# Shaping a minibinder against 4-hydroxyphenylpyruvate dioxygenase

The starting design was a 74-residue minibinder of helices and strands, which could not be placed with confidence on its target, 4-hydroxyphenylpyruvate dioxygenase. Every structure and binding change here came from computation rather than measurement.

Target sequence: MNITNIDHIGIAVINLEKSIKFYEEVLGLKCCKIEEVKDQKARTAFFQIGESKIELLESTDEDGPIGKFIAKRGEGIHHIALKSRNLEESLAELKSKSVKLIDESPRKGADGMDIAFIHPKSANGVLIEMCN

Starting binder: GEREVTLTFKNKKEMEEFYDRFEEDEEEGKAYLREKGIEDEEDIEETIFLIELLMFIPPFKNYTVKINVYVEER

Predicted structure:
């Protein structure tokens, strides 16, 4: 299993600017980018911490996926992405261990990275993204 | 034991439309899932939760989205 680091943690938040203030002023972190992804109906704030990022996710539309997540679950972690040096090899090992997968082979993510998802049933209800 | 049920949508938009219809008419949505073999309320809720999470994830270049769910056998 070739996991090297957490690539990012996506966190659903109600108010992006308020949450940015907490991460910057209380935790002493620096927001390096804010990006709107219209296809996901989300604004994302990025905080780089070593090899990992915190990605705060605000819905731009009440009916968008993040808005719906918050309506049912409240604010909190939406998904965790784990970086693998060899995603196909990692997936083959997970299959051999009978891990419940959403994706049995890699697909391309929005940024062109290969990605695959582990079923939340296998990970204590957390959506785990495997990326390369 | 557990068994695997596959829900197949033509694309992400069809998955989103199913989710929206489920929210508008929960009884009809549950009947549909039961017809596909997802019968218990817990399994239905977990299926809808998974769809909800996947709606945020951008689609791949292909247009087919398959969702595998695990249900308890009776």
């Amino acid at each position: 299993m070739n996991i090297t680091n957490i690539d990012h943690i996506g966190i659903a938040v109600i108010n992006l600017e308020k949450s940015i203030k907490f991460y910057e002023e209380v935790l002493g972190l620096k927001c390096c980018k804010i990006e709107e992804v219209k296809d996901q109906k989300a604004r994302t704030a990025f905080f780089q911490i070593g090899e990992s990022k915190i990605e705060l996710l605000e819905s731009t539309d009440e009916d968008g996926p993040i808005g719906k997540f918050i309506a049912k679950r409240g604010e909190g972690i939406h998904h965790i992405a784990l970086k693998s040096r060899n995603l196909e090899e990692s997936l083959a090992e997970l299959k051999s261990k009978s891990v419940k997968l959403i994706d049995e082979s890699p697909r391309k993510g929005a940024d062109g990275m290969d990605i695959a998802f582990i079923h939340p049933k296998s990970a204590n209800g957390v959506l785990i993204e495997m990326c390369n | 034991g557990e068994r695997e049920v596959t829900l197949t949508f033509k694309n992400k938009k069809e998955m989103e439309e199913f989710y929206d219809r489920f929210e508008e008419d929960e009884e009809e949505g549950k009947a549909y899932l039961r017809e596909k073999g997802i019968e218990d309320e817990e399994d239905i809720e977990e299926t809808i939760f998974l769809i909800e999470l996947l709606m945020f994830i951008p689609p791949f270049k292909n247009y087919t989205v398959k969702i595998n769910v695990y249900v308890e056998e009776r």

Each round mutated the current lead, meaning the best binder so far.

## Round 1: p.Glu52Gln, p.Ile57Leu and p.Phe60Ala

Were these mutations adopted, the target was predicted to be held about equally tightly. They removed a charge and reshaped a hydrophobic side chain in helix 3, and took an aromatic ring from the following loop. Neither design had a reliable pose to interpret, and the starting design stayed.

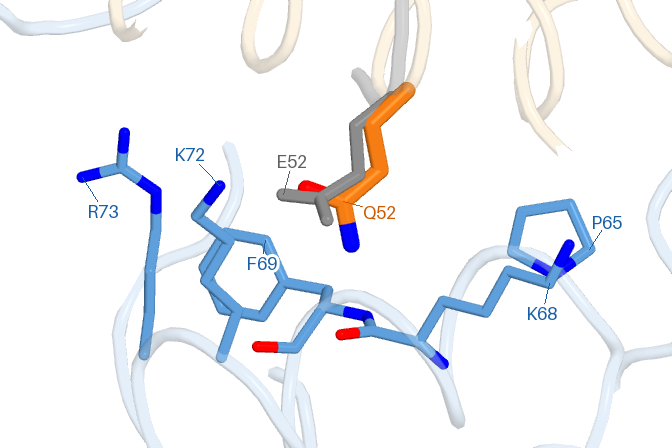
Binder p.Glu52Gln near target Lys68, Phe69 and Lys72, with the old side chain gray, the new one orange and target residues blue. The close-ups each come from a single predicted structure, whose polar contacts are dashed; the description keeps to bonds found in a majority of the models.

## Round 2: p.Ile38Val and p.Pro58Leu

With both loop mutations in place, the modelled binder appeared to outbind the current lead, and replaced it. A credible pose emerged, with binder Leu58 against target Arg107 and Phe117, while binder Val38 made no lasting contact. Leucine offers more reach and backbone freedom than proline, which may have helped, but neither mutation was tested alone.

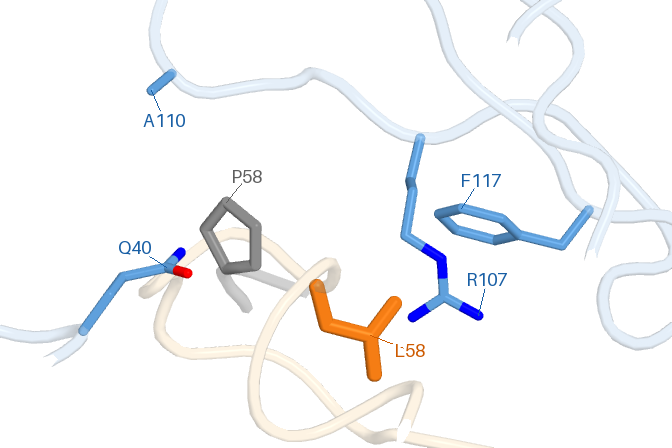
Binder p.Pro58Leu beside target Arg107 and Phe117.

## Round 3: p.Tyr19Phe

In helix 1, p.Tyr19Phe made predicted binding much weaker. Binder Tyr19 had rested against target Lys68, and without its hydroxyl the binder lost its defined pose. That polar group may suit a lysine-rich edge, although the packing contact alone did not explain so large a loss.

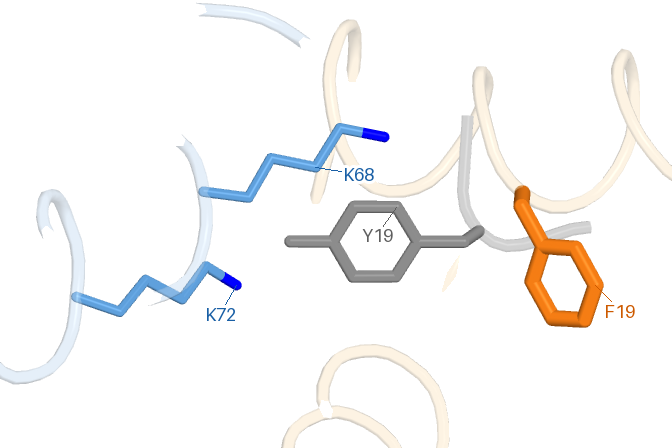
Binder p.Tyr19Phe near target Lys68 and Lys72.

## Round 4: p.Tyr19Trp

In the current lead, p.Tyr19Trp seemed highly unfavorable to modelled binding. Contact with target Lys68 again gave way to an uncertain pose. Since both a smaller and a larger ring fared badly, the site probably favored tyrosine's particular shape and hydroxyl.

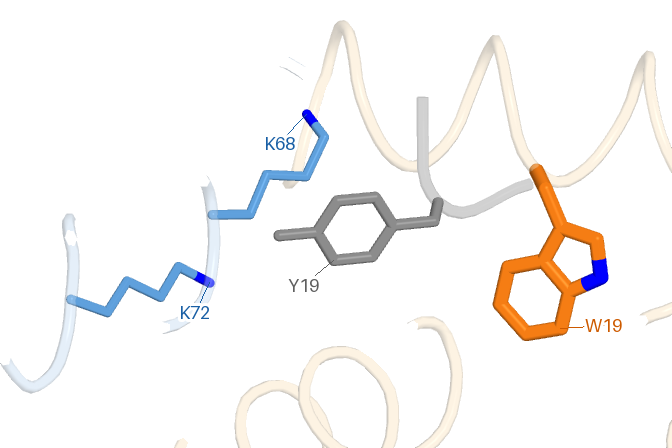
Binder p.Tyr19Trp overlaid on the earlier pose, near target Lys68 and Lys72.

## Round 5: p.Glu23Pro and p.Phe56Ile

This pair was a large loss for predicted binding and left no dependable pose. Binder Phe56, in helix 3, had nestled among target Gln40, Leu57, Pro65, Ile66, His78 and His79, whereas binder Glu23 only grazed target Lys68 and Lys72. Isoleucine may have underfilled the pocket, or proline may have distorted helix 1.

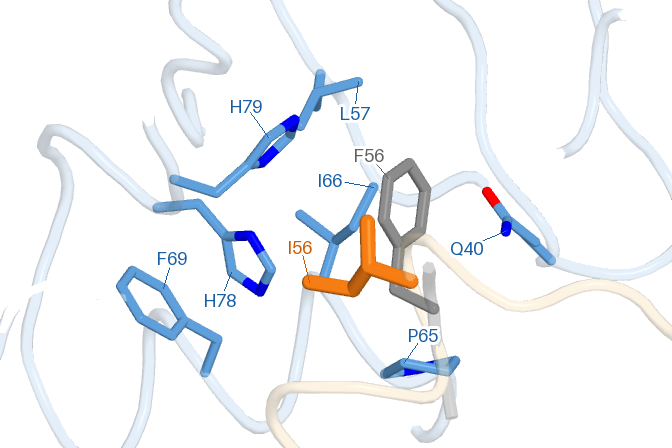
Binder p.Phe56Ile among target Leu57, Pro65, Ile66 and His78.

## Round 6: p.Phe49Leu

Were p.Phe49Leu adopted, the expected grip on the target would be about the same. In helix 3, binder Phe49 had touched target Phe69 and Arg73; leucine kept only the arginine, adding a backbone hydrogen bond to it. Binder Glu52 switched its salt bridge from target Lys72 to Arg73. These exchanges may have cancelled out, and phenylalanine stayed.

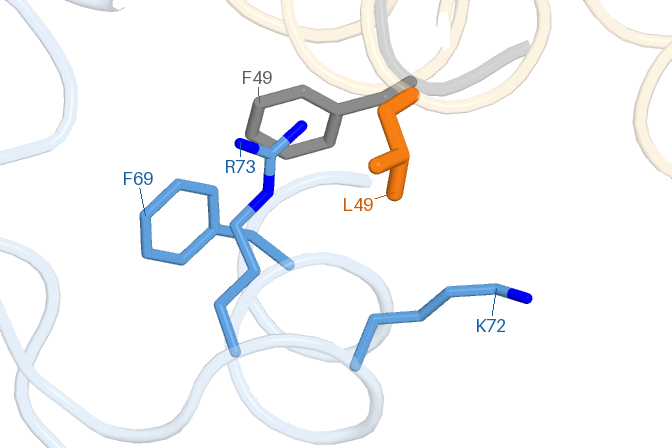
Binder p.Phe49Leu beside target Phe69, Lys72 and Arg73.

## Round 7: p.Leu53Gln

With p.Leu53Gln in helix 3, the binder was predicted to outbind the current lead, and the mutation was kept. Glutamine preserved leucine's contacts with target Phe69, His78 and Leu127 and added a hydrogen bond to the His78 backbone. A polar side chain can repay burial when it finds a partner, which plausibly happened here, though other contacts also shifted.

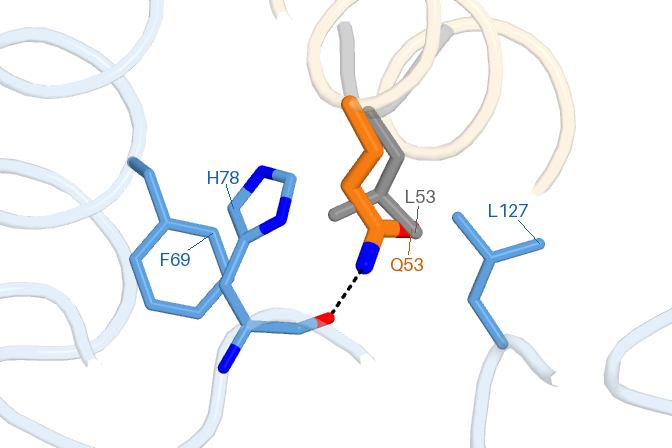
Binder p.Leu53Gln among target Phe69, His78 and Leu127.

## Round 8: p.Leu58Gln

The loop mutation p.Leu58Gln made computed binding far weaker. Binder Leu58 had lain against target Arg107 and Phe117, but the variant could not be placed reliably. As proline had also lacked a clear pose, this site appeared to favor a nonpolar side chain with some reach.

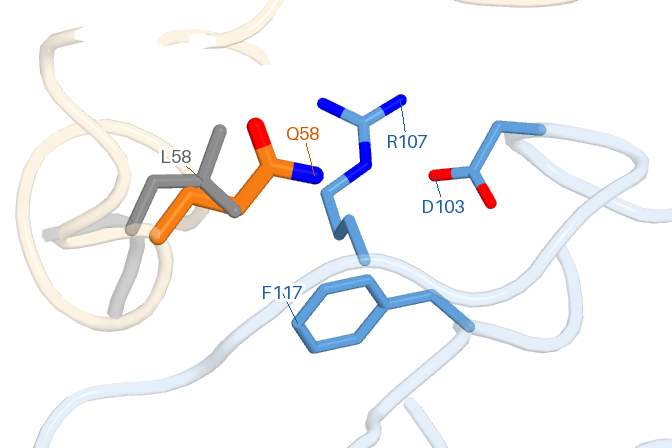
Binder p.Leu58Gln near target Asp103, Arg107 and Phe117.

## Round 9: p.Asp43Gly and p.Asn68His

Together, these mutations seemed unfavorable to predicted binding. Glycine removed the salt bridge from binder Asp43, in helix 3, to target Lys121. In strand 2, binder His68 kept the backbone pairing with target Ile102 but lost asparagine's hydrogen bond to target Glu104. New contacts with target Asp103 and His119 apparently did not compensate, though either mutation could have been responsible.

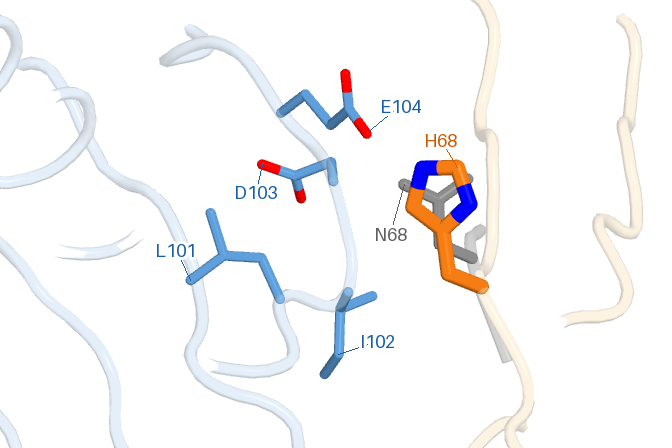
Binder p.Asn68His beside target Ile102, Asp103 and Glu104.

## Round 10: p.Glu2Trp and p.Phe56His

The combination was a heavy loss for modelled binding, with no trustworthy pose. Tryptophan could not reproduce the salt bridge from binder Glu2, in strand 1, to target Lys100. Histidine offered a smaller, more polar ring to the pocket lined by target Ala42, Leu57 and Ile66. Either could have hurt.

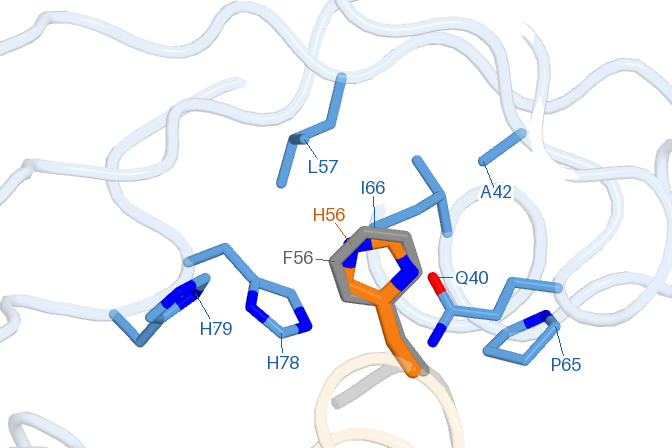
Binder p.Phe56His among target Ala42, Leu57, Ile66 and His78.

## Round 11: p.Tyr19Trp, p.Glu52Lys and p.Phe60Met

Were all three adopted, the target was expected to be held far more weakly. The pose became uncertain. Binder Tyr19 had hydrogen-bonded to target Lys72, and binder Glu52 had formed a salt bridge with it, so a new lysine risked repulsion. Binder Phe60 had merely brushed target Asp39. Because p.Tyr19Trp had already done badly alone, the other mutations could not be judged.

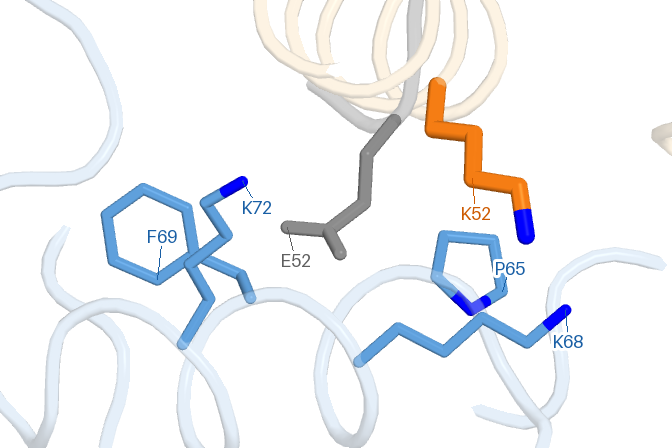
Binder p.Glu52Lys near target Lys68, Phe69 and Lys72.

## Round 12: p.Glu46Tyr and p.Gln53Phe

With these helix 3 mutations in place, the modelled binder fell far short of the current lead and had no settled pose. Binder Glu46 had paired with target Lys121, and binder Gln53 with the backbone of target His78. Losing those polar groups, or adding aromatic bulk, could account for the result.

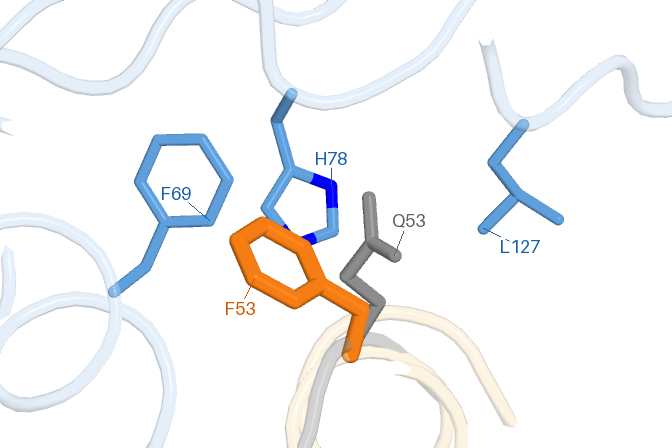
Binder p.Gln53Phe overlaid on the earlier pose, among target Phe69, His78 and Leu127.

## Round 13: p.Glu52Ile

On its own, p.Glu52Ile made predicted binding stronger and was carried forward. Glutamate had made a salt bridge to target Lys72 and a hydrogen bond to the backbone of target Phe69. Isoleucine gave up both and lay against target Lys68, Phe69 and Lys72. Lysines have long hydrocarbon stems, which together with the ring probably made a good hydrophobic seat.

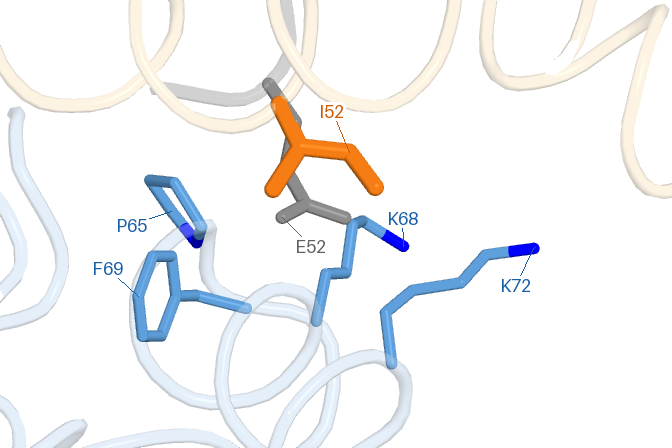
Binder p.Glu52Ile beside target Lys68, Phe69 and Lys72.

## Round 14: p.Phe18Leu, p.Asp20Arg and p.Phe22Tyr

These helix 1 mutations seemed favorable to computed binding, and all were kept. Binder positions 18 and 20 had no persistent target contact before or after, and binder Tyr22 only just reached target Lys72. Elsewhere, binder Leu50 shifted to target Leu127 and binder Leu54 to target Phe117. The direct contacts did not explain the gain.

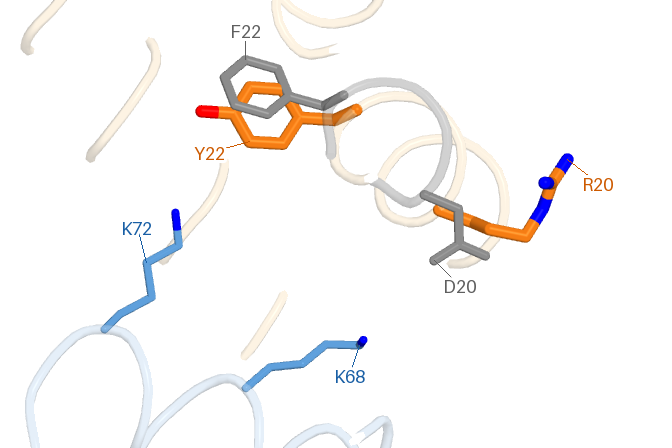
Binder p.Phe22Tyr and p.Asp20Arg with target Lys68 and Lys72.

## Round 15: p.Asp43Glu and p.Tyr70Glu

This pair was a large predicted loss for binding. Binder Glu43 preserved the salt bridge to target Lys121. In strand 2, binder Tyr70 had covered target Lys100, Leu101 and His119, with hydrogen bonds to Leu101 and Lys121, whereas glutamate touched only Lys100. The missing tyrosine was therefore the likelier cause, though it was not isolated.

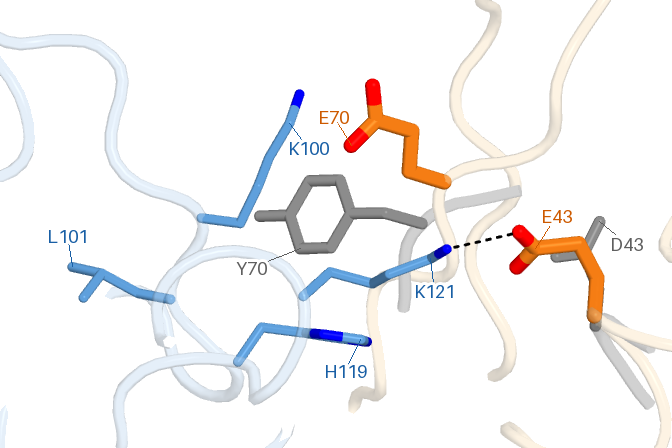
Binder p.Tyr70Glu and p.Asp43Glu with target Lys100, Leu101, His119 and Lys121.

## Round 16: p.Lys12Leu

Were p.Lys12Leu adopted, the target would be held about as tightly, according to the prediction. Binder Lys12, in helix 1, had hydrogen-bonded to target Gln40, while leucine found no regular partner. That bond apparently contributed little, and the current lead stood.

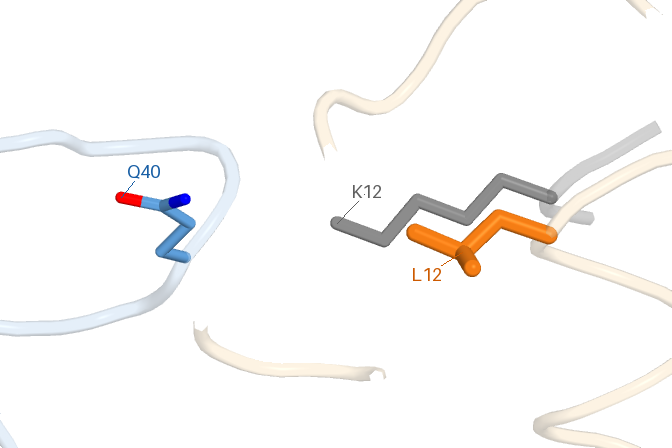
Binder p.Lys12Leu near target Gln40.

## Round 17: p.Glu46Ala and p.Phe56Asn

With both in place, the modelled binder appeared to underperform the current lead badly. Alanine lost the salt bridge to target Lys121. Binder Asn56 still touched target Pro65 and Ile66 and hydrogen-bonded to His78, but no longer reached Gln40, Ala42 or Leu57. Both the lost charge and the emptier pocket may have mattered.

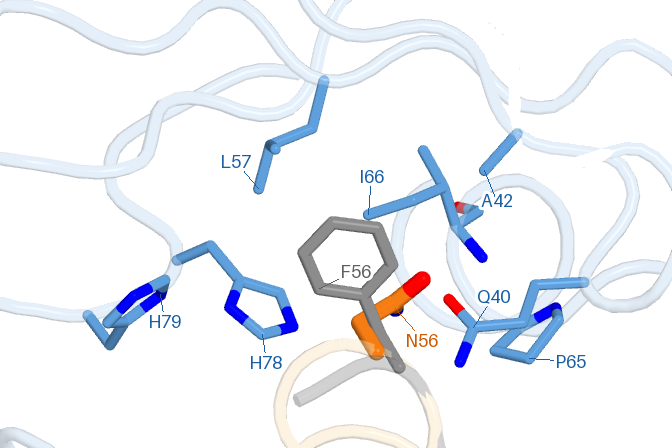
Binder p.Phe56Asn among target Leu57, Pro65, Ile66 and His78.

## Round 18: p.Arg3Lys and p.Lys61Gly

These mutations made predicted binding stronger and joined the current lead. Neither binder position, 3 in strand 1 or 61 in a loop, engaged the target consistently before or after. Glycine may have eased the loop's geometry, but the contacts offered no explanation.

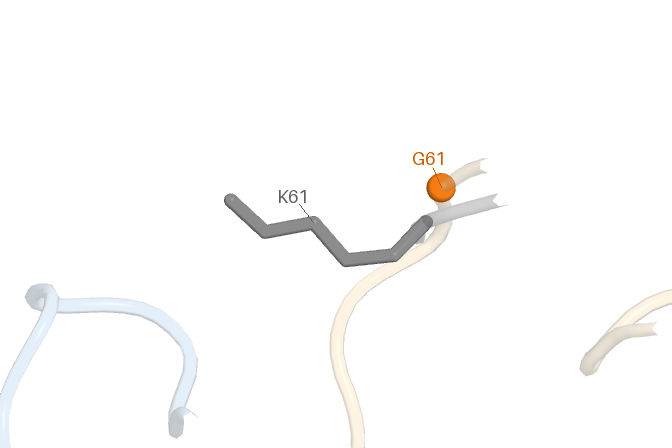
Binder p.Lys61Gly, with no target residue close enough to draw.

## Round 19: p.Gln53Met and p.Pro59Tyr

Placed in the current lead, this pair seemed strongly unfavorable to modelled binding. Methionine still met target Phe69, His78 and Leu127 but lacked the hydrogen bond to the His78 backbone. In the loop, binder Pro59 had sat on target Gly109 and Ala110, whereas tyrosine met target Gln40 instead. The two effects could not be separated.

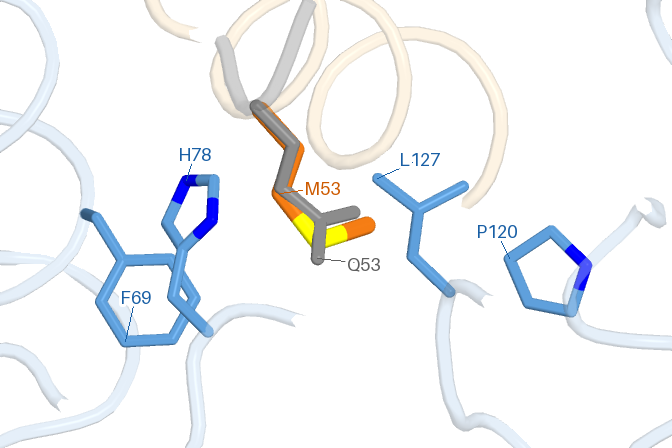
Binder p.Gln53Met among target Phe69, His78, Pro120 and Leu127.

## The final design and what the target favors

The best design came from round 18 and carried p.Arg3Lys, p.Phe18Leu, p.Asp20Arg, p.Phe22Tyr, p.Ile38Val, p.Glu52Ile, p.Leu53Gln, p.Pro58Leu and p.Lys61Gly. It was predicted to bind far better than the start, through a confidently modelled interface.

Final binder: GEKEVTLTFKNKKEMEELYRRYEEDEEEGKAYLREKGVEDEEDIEETIFLIIQLMFILPFGNYTVKINVYVEER

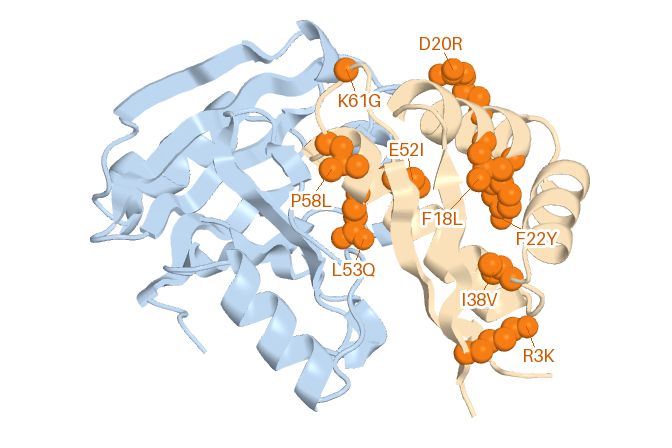
The final complex, with the target pale blue, the binder pale orange and side chains that differ from the start as orange spheres.

The predictions favored a largely hydrophobic center on helix 3 and the following loop. Binder Phe56 filled the pocket around target Leu57 and Ile66, binder Ile52 lay on target Phe69 and the neighboring lysines, and binder Leu58 met target Phe117. Binder position 53 was the exception, favoring a glutamine that could hydrogen-bond to the backbone of target His78. Binder position 49 accepted phenylalanine or leucine.

Around that center, the favored designs kept binder Tyr19 against target Lys68, and binder Asn68 and Tyr70 along the target loop containing Ile102. Acidic side chains at binder position 2 and at positions 43 and 46 faced target Lys100 and Lys121, respectively.

The predictions argued most directly against other aromatic rings at binder position 19 and glutamine at 58. They also discouraged smaller or more polar side chains at 56, nonpolar ones at 53, and removing those acids or binder Tyr70, although most of that evidence came from combined mutations.